Designing a minibinder against a pentapeptide repeat protein

The target is a pentapeptide repeat-containing protein from Sphingobacterium, possibly one domain of it: MTTEYYEGEKLTSIDFKKNLFEQAEYDNCRFENCDFSASKLNNSIFTDCIFVDCNFSLAELSGTTFQQAIFRDCKLLGLQFQQCNTFGLSFMFENCNIDHASFYQLKIKKTTFKDCQMREVDFSESDLTGSSFYNCDLNQSIFDQTNLEQVDFRNAINITLSPNKNRLRKAKFSLLTLPGLLMEYDIKIES

The starting design is a 65-residue minibinder: MERPLEGFRRYGEFLRRQADDGELDDLQFERALRVHIDWLDERFGLDLRDDEEFRRRTREIFDDR

Here is the predicted structure of the unmutated complex.
Amino acid sequence: MTTEYYEGEKLTSIDFKKNLFEQAEYDNCRFENCDFSASKLNNSIFTDCIFVDCNFSLAELSGTTFQQAIFRDCKLLGLQFQQCNTFGLSFMFENCNIDHASFYQLKIKKTTFKDCQMREVDFSESDLTGSSFYNCDLNQSIFDQTNLEQVDFRNAINITLSPNKNRLRKAKFSLLTLPGLLMEYDIKIES
Amino acid sequence: MERPLEGFRRYGEFLRRQADDGELDDLQFERALRVHIDWLDERFGLDLRDDEEFRRRTREIFDDR
């Protein structure tokens, strides 16, 4: 039952592929330029942590807790966020590469994605109510049976989704992003 | 069950590409798939490793060189 606890630490330029990541409780810690790729984060707790310039590609997240986590300039390829502990799950992403990740069935209301590459991300059956995708490339990302109420897609890039398969009440689209609702009909949209 | 299976196949294809590009070795590839299968089993009360239909429909992922 004993888990180490770290508060207010700044961890810089650590390669956790070579230095086994210590599964612990991290509170208000900052990780800069750290390599978590293929690391086992299992059951670690990150509260109020900030990750900057970190690589999480293929990290194992089983039971990992993220509460108010901030990811900036991170590589998050293929992360299976649905494997996280869902209690209090909250985060935001800025200028990250999240390609091929999954948020399947997660309740992540009011989540901010800003300036992210998010191709082929699985959002199926998630609750994104009130979330925003500002300047995010969503090419081939999947929204199926997703709660998208009040989601701001006005500045999304390459968004496509079926209106019949998602909840869209009060979602925001611009004239540039609105055509993404019509791609399934194979129509020609010309100017 | 079709949606979780489709998610697994998509993830498996992504992992195969990473392995083909040299970003994963064989042990890392197999572990990532097993971790995901374990998650599915726990989430949905399944035993997918012994499920003949699952194995048949995902054989292409596991036949990686």
């Amino acid at each position: 039952m004993t888990t180490e606890y770290y508060e207010g630490e700044k961890l810089t330029s650590i390669d956790f592929k070579k230095n086994l990541f210590e599964q612990a409780e991290y509170d208000n810690c900052r990780f800069e330029n750290c390599d978590f790729s293929a690391s086992k984060l299992n059951n670690s707790i990150f509260t109020d942590c900030i990750f900057v310039d970190c690589n999480f590609s293929l990290a194992e997240l089983s039971g990992t807790t993220f509460q108010q986590a901030i990811f900036r300039d991170c590589k998050l390829l293929g992360l299976q966020f649905q494997q996280c502990n869902t209690f209090g799950l909250s985060f935001m992403f800025e200028n990250c590469n999240i390609d091929h990740a999954s948020f399947y069935q997660l309740k992540i209301k009011k989540t901010t994605f800003k300036d992210c590459q998010m191709r082929e991300v699985d959002f199926s059956e998630s609750d994104l109510t009130g979330s925003s995708f500002y300047n995010c490339d969503l090419n081939q990302s999947i929204f199926d049976q997703t709660n998208l109420e009040q989601v701001d897609f006005r500045n999304a890039i390459n968004i496509t989704l079926s209106p019949n398969k998602n909840r869209l009440r009060k979602a925001k689209f611009s004239l540039l992003t609105l055509p993404g609702l019509l791609m399934e009909y194979d129509i020609k949209i010309e100017s | 069950m079709e949606r979780p299976l489709e998610g697994f196949r998509r993830y498996g294809e992504f992992l195969r590409r990473q392995a083909d590009d040299g970003e994963l070795d064989d042990l890392q590839f197999e572990r990532a798939l097993r971790v995901h299968i374990d998650w599915l089993d726990e989430r949905f009360g399944l035993d997918l490793r012994d499920d003949e239909e699952f194995r048949r429909r995902t054989r292409e992922i596991f036949d990686d060189r």

The site consists mostly of target loops. It offers nonpolar surface at L58, L77, G78 and I142, rings at H100 and Y104, amides at Q80, Q82, Q83 and Q105, and acidic groups at E60, D122, E125 and D144. All structures and binding outcomes here are predictions from modeled interfaces, with nothing measured.

On helix 1 of the starting binder, R3 forms salt bridges with target E125 and D144, R10 lies against target I142, Y11 meets target Q80, and F14 covers target L77, G78 and H100. Binder loop residue L24 rests on target L58. On helix 2, R31 pairs with target E60, W39 lies across target Q82, Q83 and Y104, and R43 hydrogen bonds to target Q105.

The first mutant, Q18->L, ranks about level with the start, which remains the running best. The helix 1 glutamine has no steady target contact, and leucine only grazes target L58, probably burying too little surface to matter.

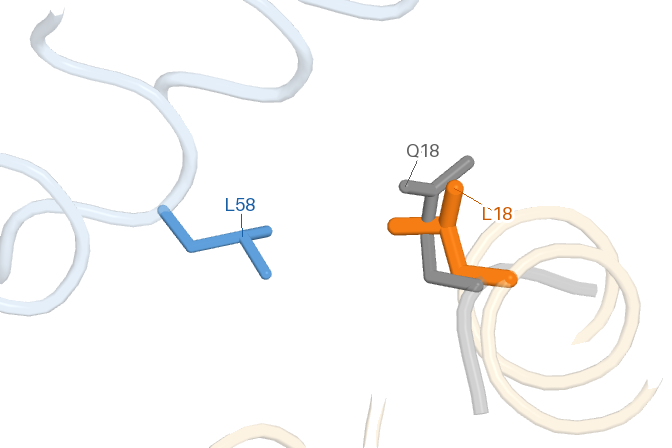
Q18->L beside target L58, with the old side chain gray, the new one orange and the target blue. Each close-up shows one of several predicted models, with close polar atoms joined by dashes; the text counts only contacts that most of the models share.

R34->N leaves computed binding essentially unchanged and is dropped. Neither side chain at this helix 2 position engages the target steadily.

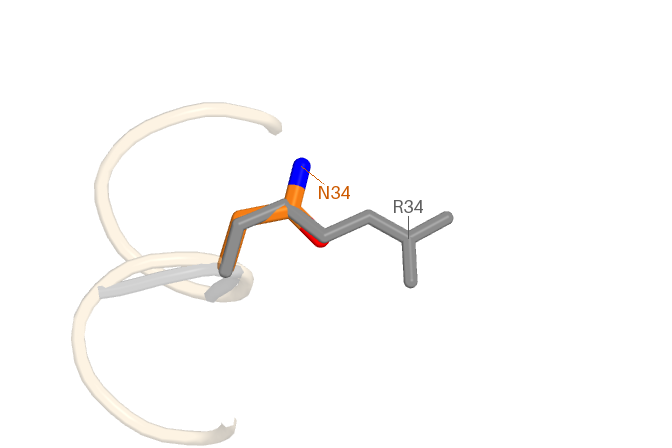
R34->N, with no target residue close enough to draw.

E13->R is predicted to improve binding and becomes the running best. Neither residue at this helix 1 position holds a target contact, although binder R31 now lies against target E60. Direct contacts do not explain the gain, but replacing a negative charge with a positive one may suit the acidic site at a distance.

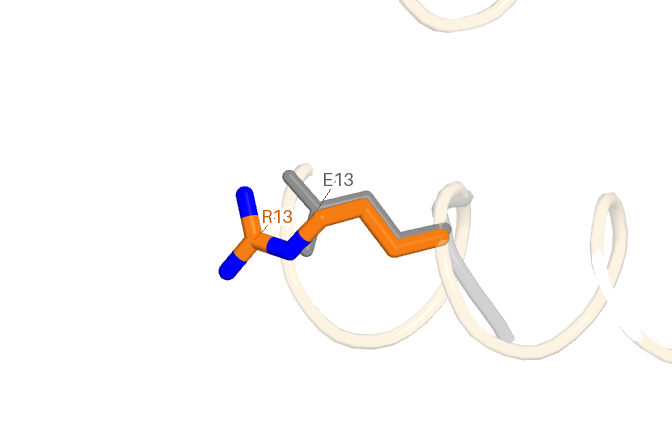
E13->R, with no target residue within drawing range.

P4->Y + V35->K + W39->S + R43->Y ranks far lower and is discarded. The mutant cannot be placed reliably on the target. It removes the tryptophan covering target Q82, Q83 and Y104 and the arginine bonded to target Q105, and also alters the light contacts of binder P4 and V35. Losing the large ring is a plausible cause, but no mutation is isolated.

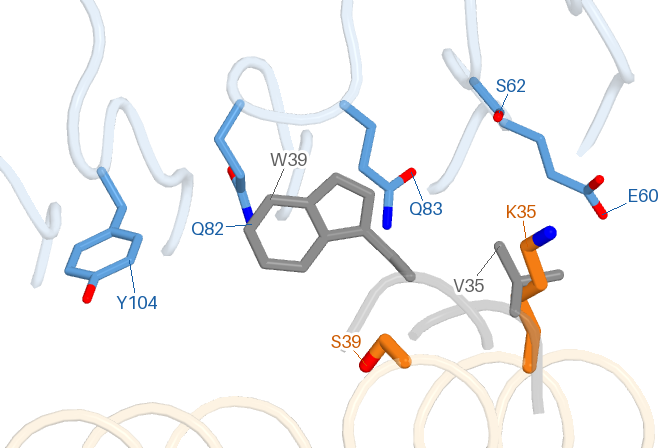
W39->S and V35->K with target E60, S62, Q82, Q83 and Y104.

With A32->N, computed binding goes down, so alanine stays. This helix 2 alanine has no steady contact, whereas asparagine brushes target L58. A polar amide beside leucine may give up water without gaining a partner.

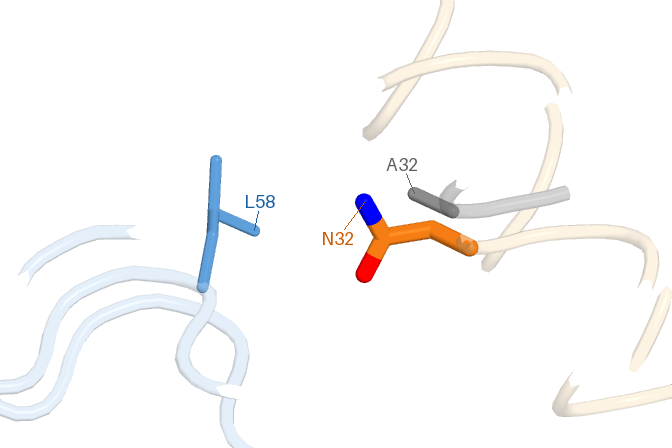
A32->N beside target L58.

F44->Y ties with the running best and is not kept. Either ring only skims target Y104 and Q105. Binder H36 gains contact with target Q80 and a hydrogen bond to Q83, perhaps offset by lost packing of binder R31 against target E60 and binder W39 against target Y104.

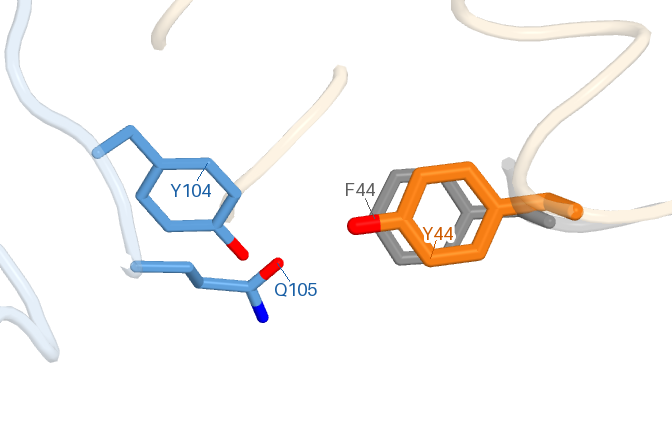
F44->Y near target Y104 and Q105.

P4->G + L27->E + F44->Y + D50->R outperforms the running best in silico, and all four mutations are carried forward. Where proline merely brushed target Y104, the glycine backbone hydrogen bonds to it, and binder Y44 now hydrogen bonds to target Y104 and Q105. Binder positions 27 and 50 have no steady contact before or after. Among other shifts, binder V35 settles against target E60 and binder R3 loses its salt bridge to target D144. Glycine may permit a fit that tyrosine alone does not reach, though the credit cannot be divided.

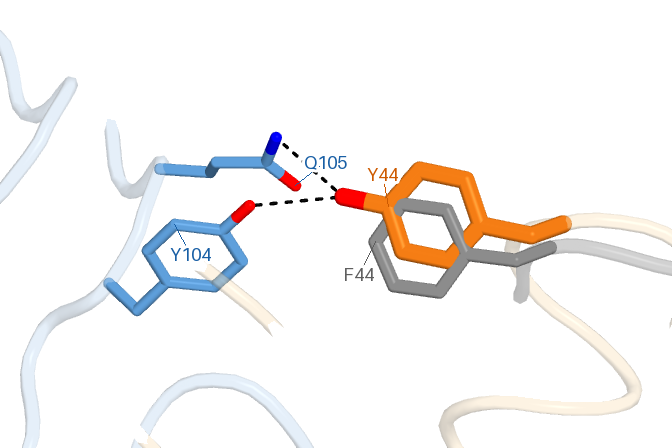
F44->Y in the combined mutant, with target Y104 and Q105.

F14->A is predicted to impair binding severely and is rejected. In the running best, this helix 1 ring sits against target L58, G78 and H100; with alanine, no dependable binding mode emerges. A methyl group is probably too small to fill that space.

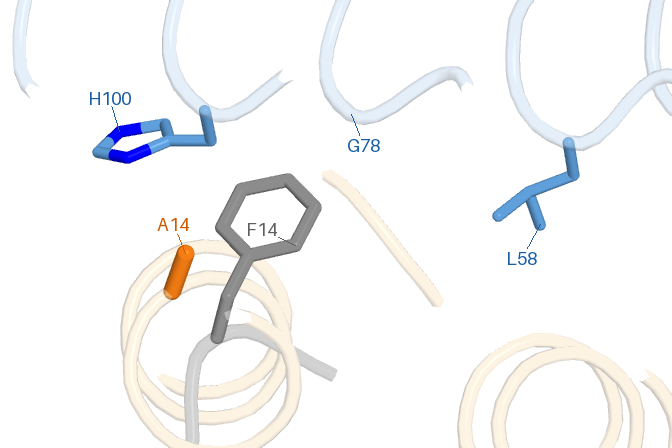
F14->A with target L58, G78 and H100.

Y11->F + V35->A makes no clear difference to the ranking and is set aside. The ring still meets target Q80 without its hydroxyl. Alanine gives up valine's contact with target E60 and only grazes S62 and Q83, while binder H36 loses a hydrogen bond to target Q80.

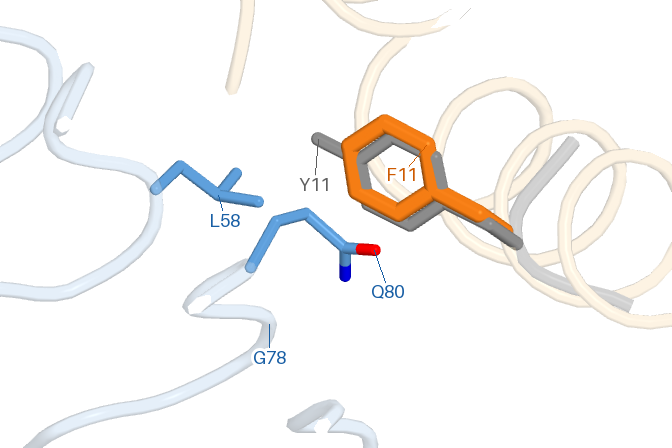
Y11->F, from the mutant with V35->A, near target L58, G78 and Q80.

For Y11->F + A32->N, computed binding holds steady, and the running best stands. Binder F11 now reaches target L58 and G78 as well as Q80, and N32 again brushes target L58. Binder R31 gains a hydrogen bond to the backbone of target A38, while binder H36 loses its bond to target Q80. Since A32->N alone ranked lower in an earlier background, the two mutations may cancel.

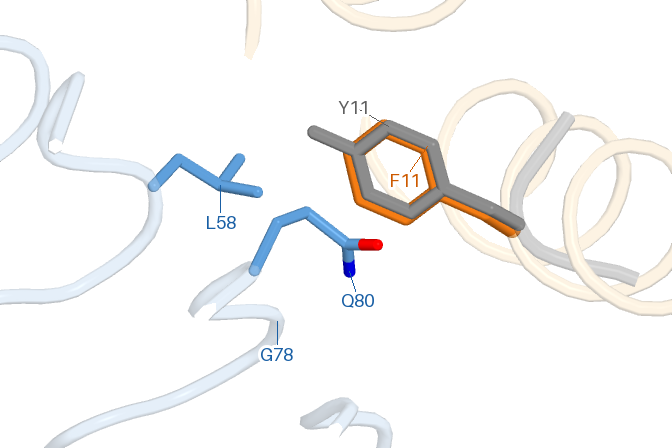
Y11->F, from the mutant with A32->N, near target L58, G78 and Q80.

Y11->F + Q28->T ranks higher and becomes the running best. Binder F11 again spreads over target L58, G78 and Q80, with the same changes at binder R31 and H36, while binder F14 loses contact with target G78. On helix 2, threonine keeps glutamine's faint contact with target A38 and adds one with L58. Phenylalanine plausibly suits this nonpolar patch, but it is never tested alone, and threonine may contribute.

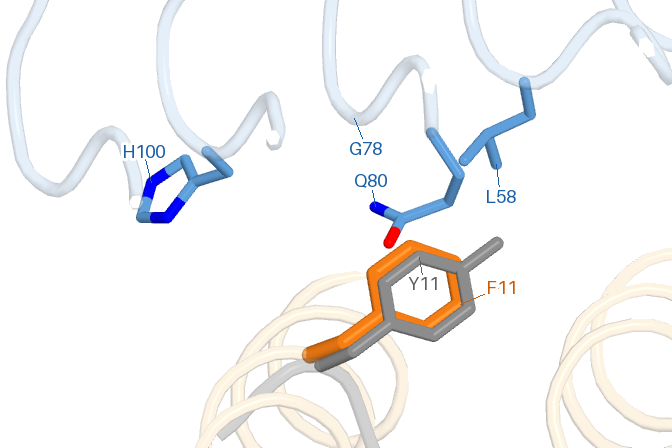
Y11->F with target L58, G78, Q80 and H100.

G7->K sends computed binding sharply down, so glycine stays. This helix 1 glycine lightly touches target D122, and the lysine mutant has no trustworthy placement. Although lysine could in principle pair with aspartate, there is probably no room for it.

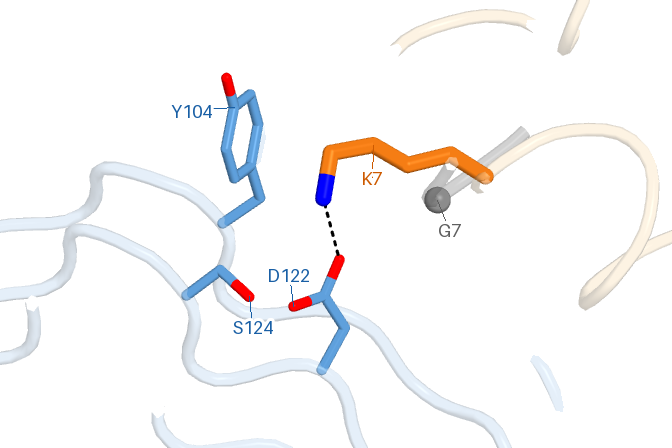
G7->K with target Y104, D122 and S124.

H36->Q + W39->S underperforms in silico by a wide margin and is dropped. Glutamine turns histidine's glancing contacts into packing and a hydrogen bond with target Q80. Serine, however, only grazes target Q83, where tryptophan covered Q82, Q83 and Y104. The lost ring is the likelier cause, though the pair is not separated.

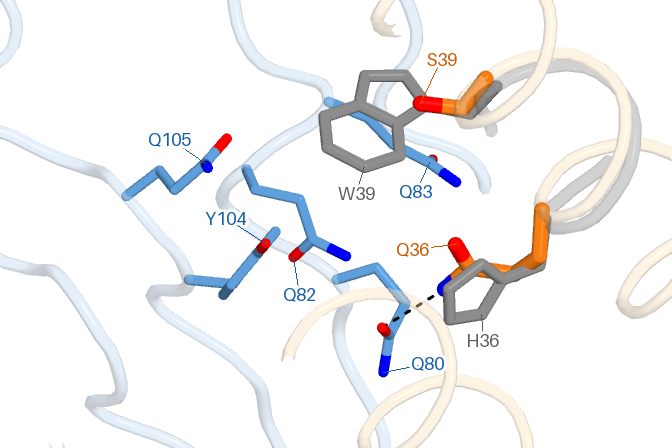
H36->Q + W39->S with target Q80, Q82, Q83, Y104 and Q105.

R10->P + R43->V ranks far lower and is not kept. Binder R10 had a salt bridge with target D122 and lay against I142, and binder R43 had a hydrogen bond to target Q105. The mutant's position on the target is uncertain. Besides removing these side chains, it puts a proline in helix 1, which may distort it.

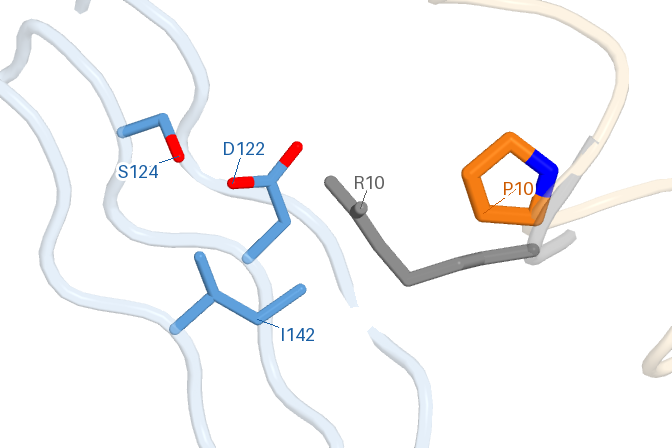
R10->P with target D122, S124 and I142.

G4->A + Y44->F is predicted to impair binding, leaving the running best in place. Alanine rests against target Y104 without glycine's backbone hydrogen bond, and phenylalanine, lacking a hydroxyl, loses the bonds to target Y104 and Q105. These polar contacts seem useful, though their separate worth is unknown.

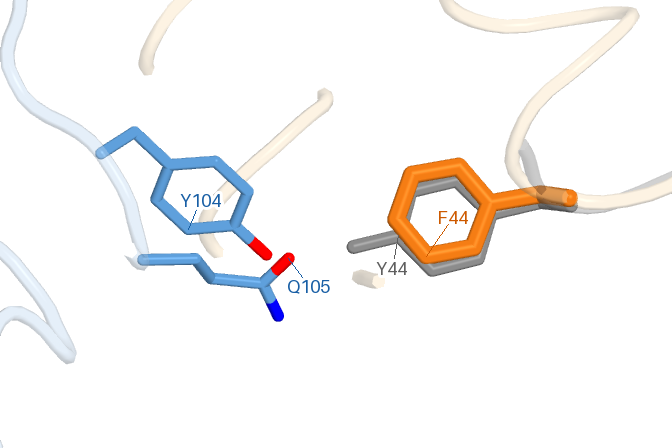
Y44->F with target Y104 and Q105.

A19->L is about neutral in silico and is not adopted. Neither residue at this helix 1 position has a lasting target contact.

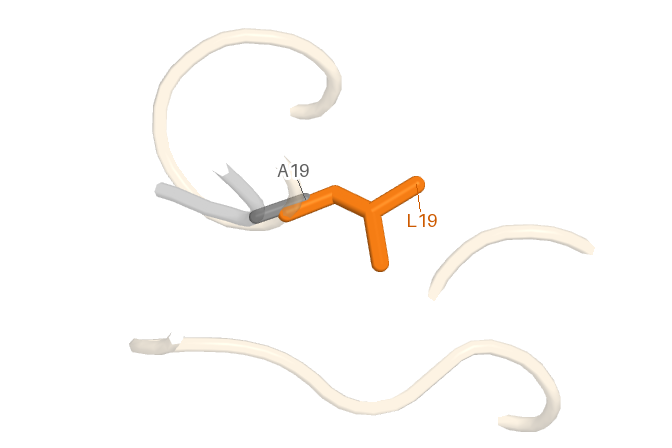
A19->L, with no target residue near enough to show.

R31->N ranks about the same, so arginine stays. Arginine forms a salt bridge with target E60, bonds to the backbone of A38 and lies against K40, whereas asparagine simply hydrogen bonds to E60. Relief from the like charge of target K40 may offset the lost contacts.

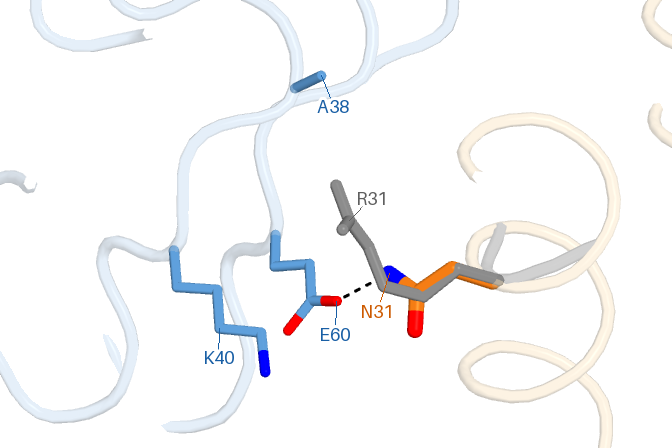
R31->N with target A38, K40 and E60.

The overall best carries P4->G + Y11->F + E13->R + L27->E + Q28->T + F44->Y + D50->R. It ranks far higher than the start, and its interface is predicted with confidence.

Its sequence is: MERGLEGFRRFGRFLRRQADDGELDDETFERALRVHIDWLDERYGLDLRRDEEFRRRTREIFDDR

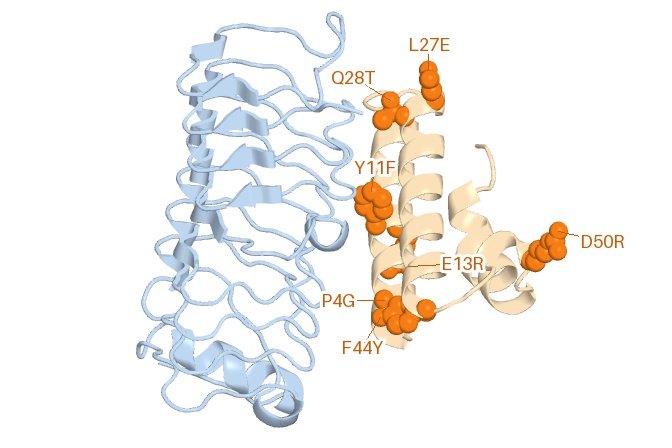
The final complex, with the target pale blue, the binder pale orange and side chains that differ from the start as orange spheres.

The predictions favor a binder that covers target L58, L77, G78 and H100 with nonpolar side chains, here F11, F14, L15 and L24, with the clearest evidence for a large ring at 14. They also appear to favor binder W39 across target Q82, Q83 and Y104, and hydrogen bonds to target Y104 and Q105 from the binder's G4 backbone, R43 and Y44. Binder R3 and R10 complement target E125 and D122, and arginine is preferred to glutamate at 13, while 31 can meet target E60 with either arginine or asparagine.

The predictions argue against a bulky residue at binder position 7 and against shrinking 14. More tentatively, they disfavor shrinking 39, an amide at 32 and proline in the middle of helix 1. The mutations tried at 18, 19 and 34 offer no computed gain.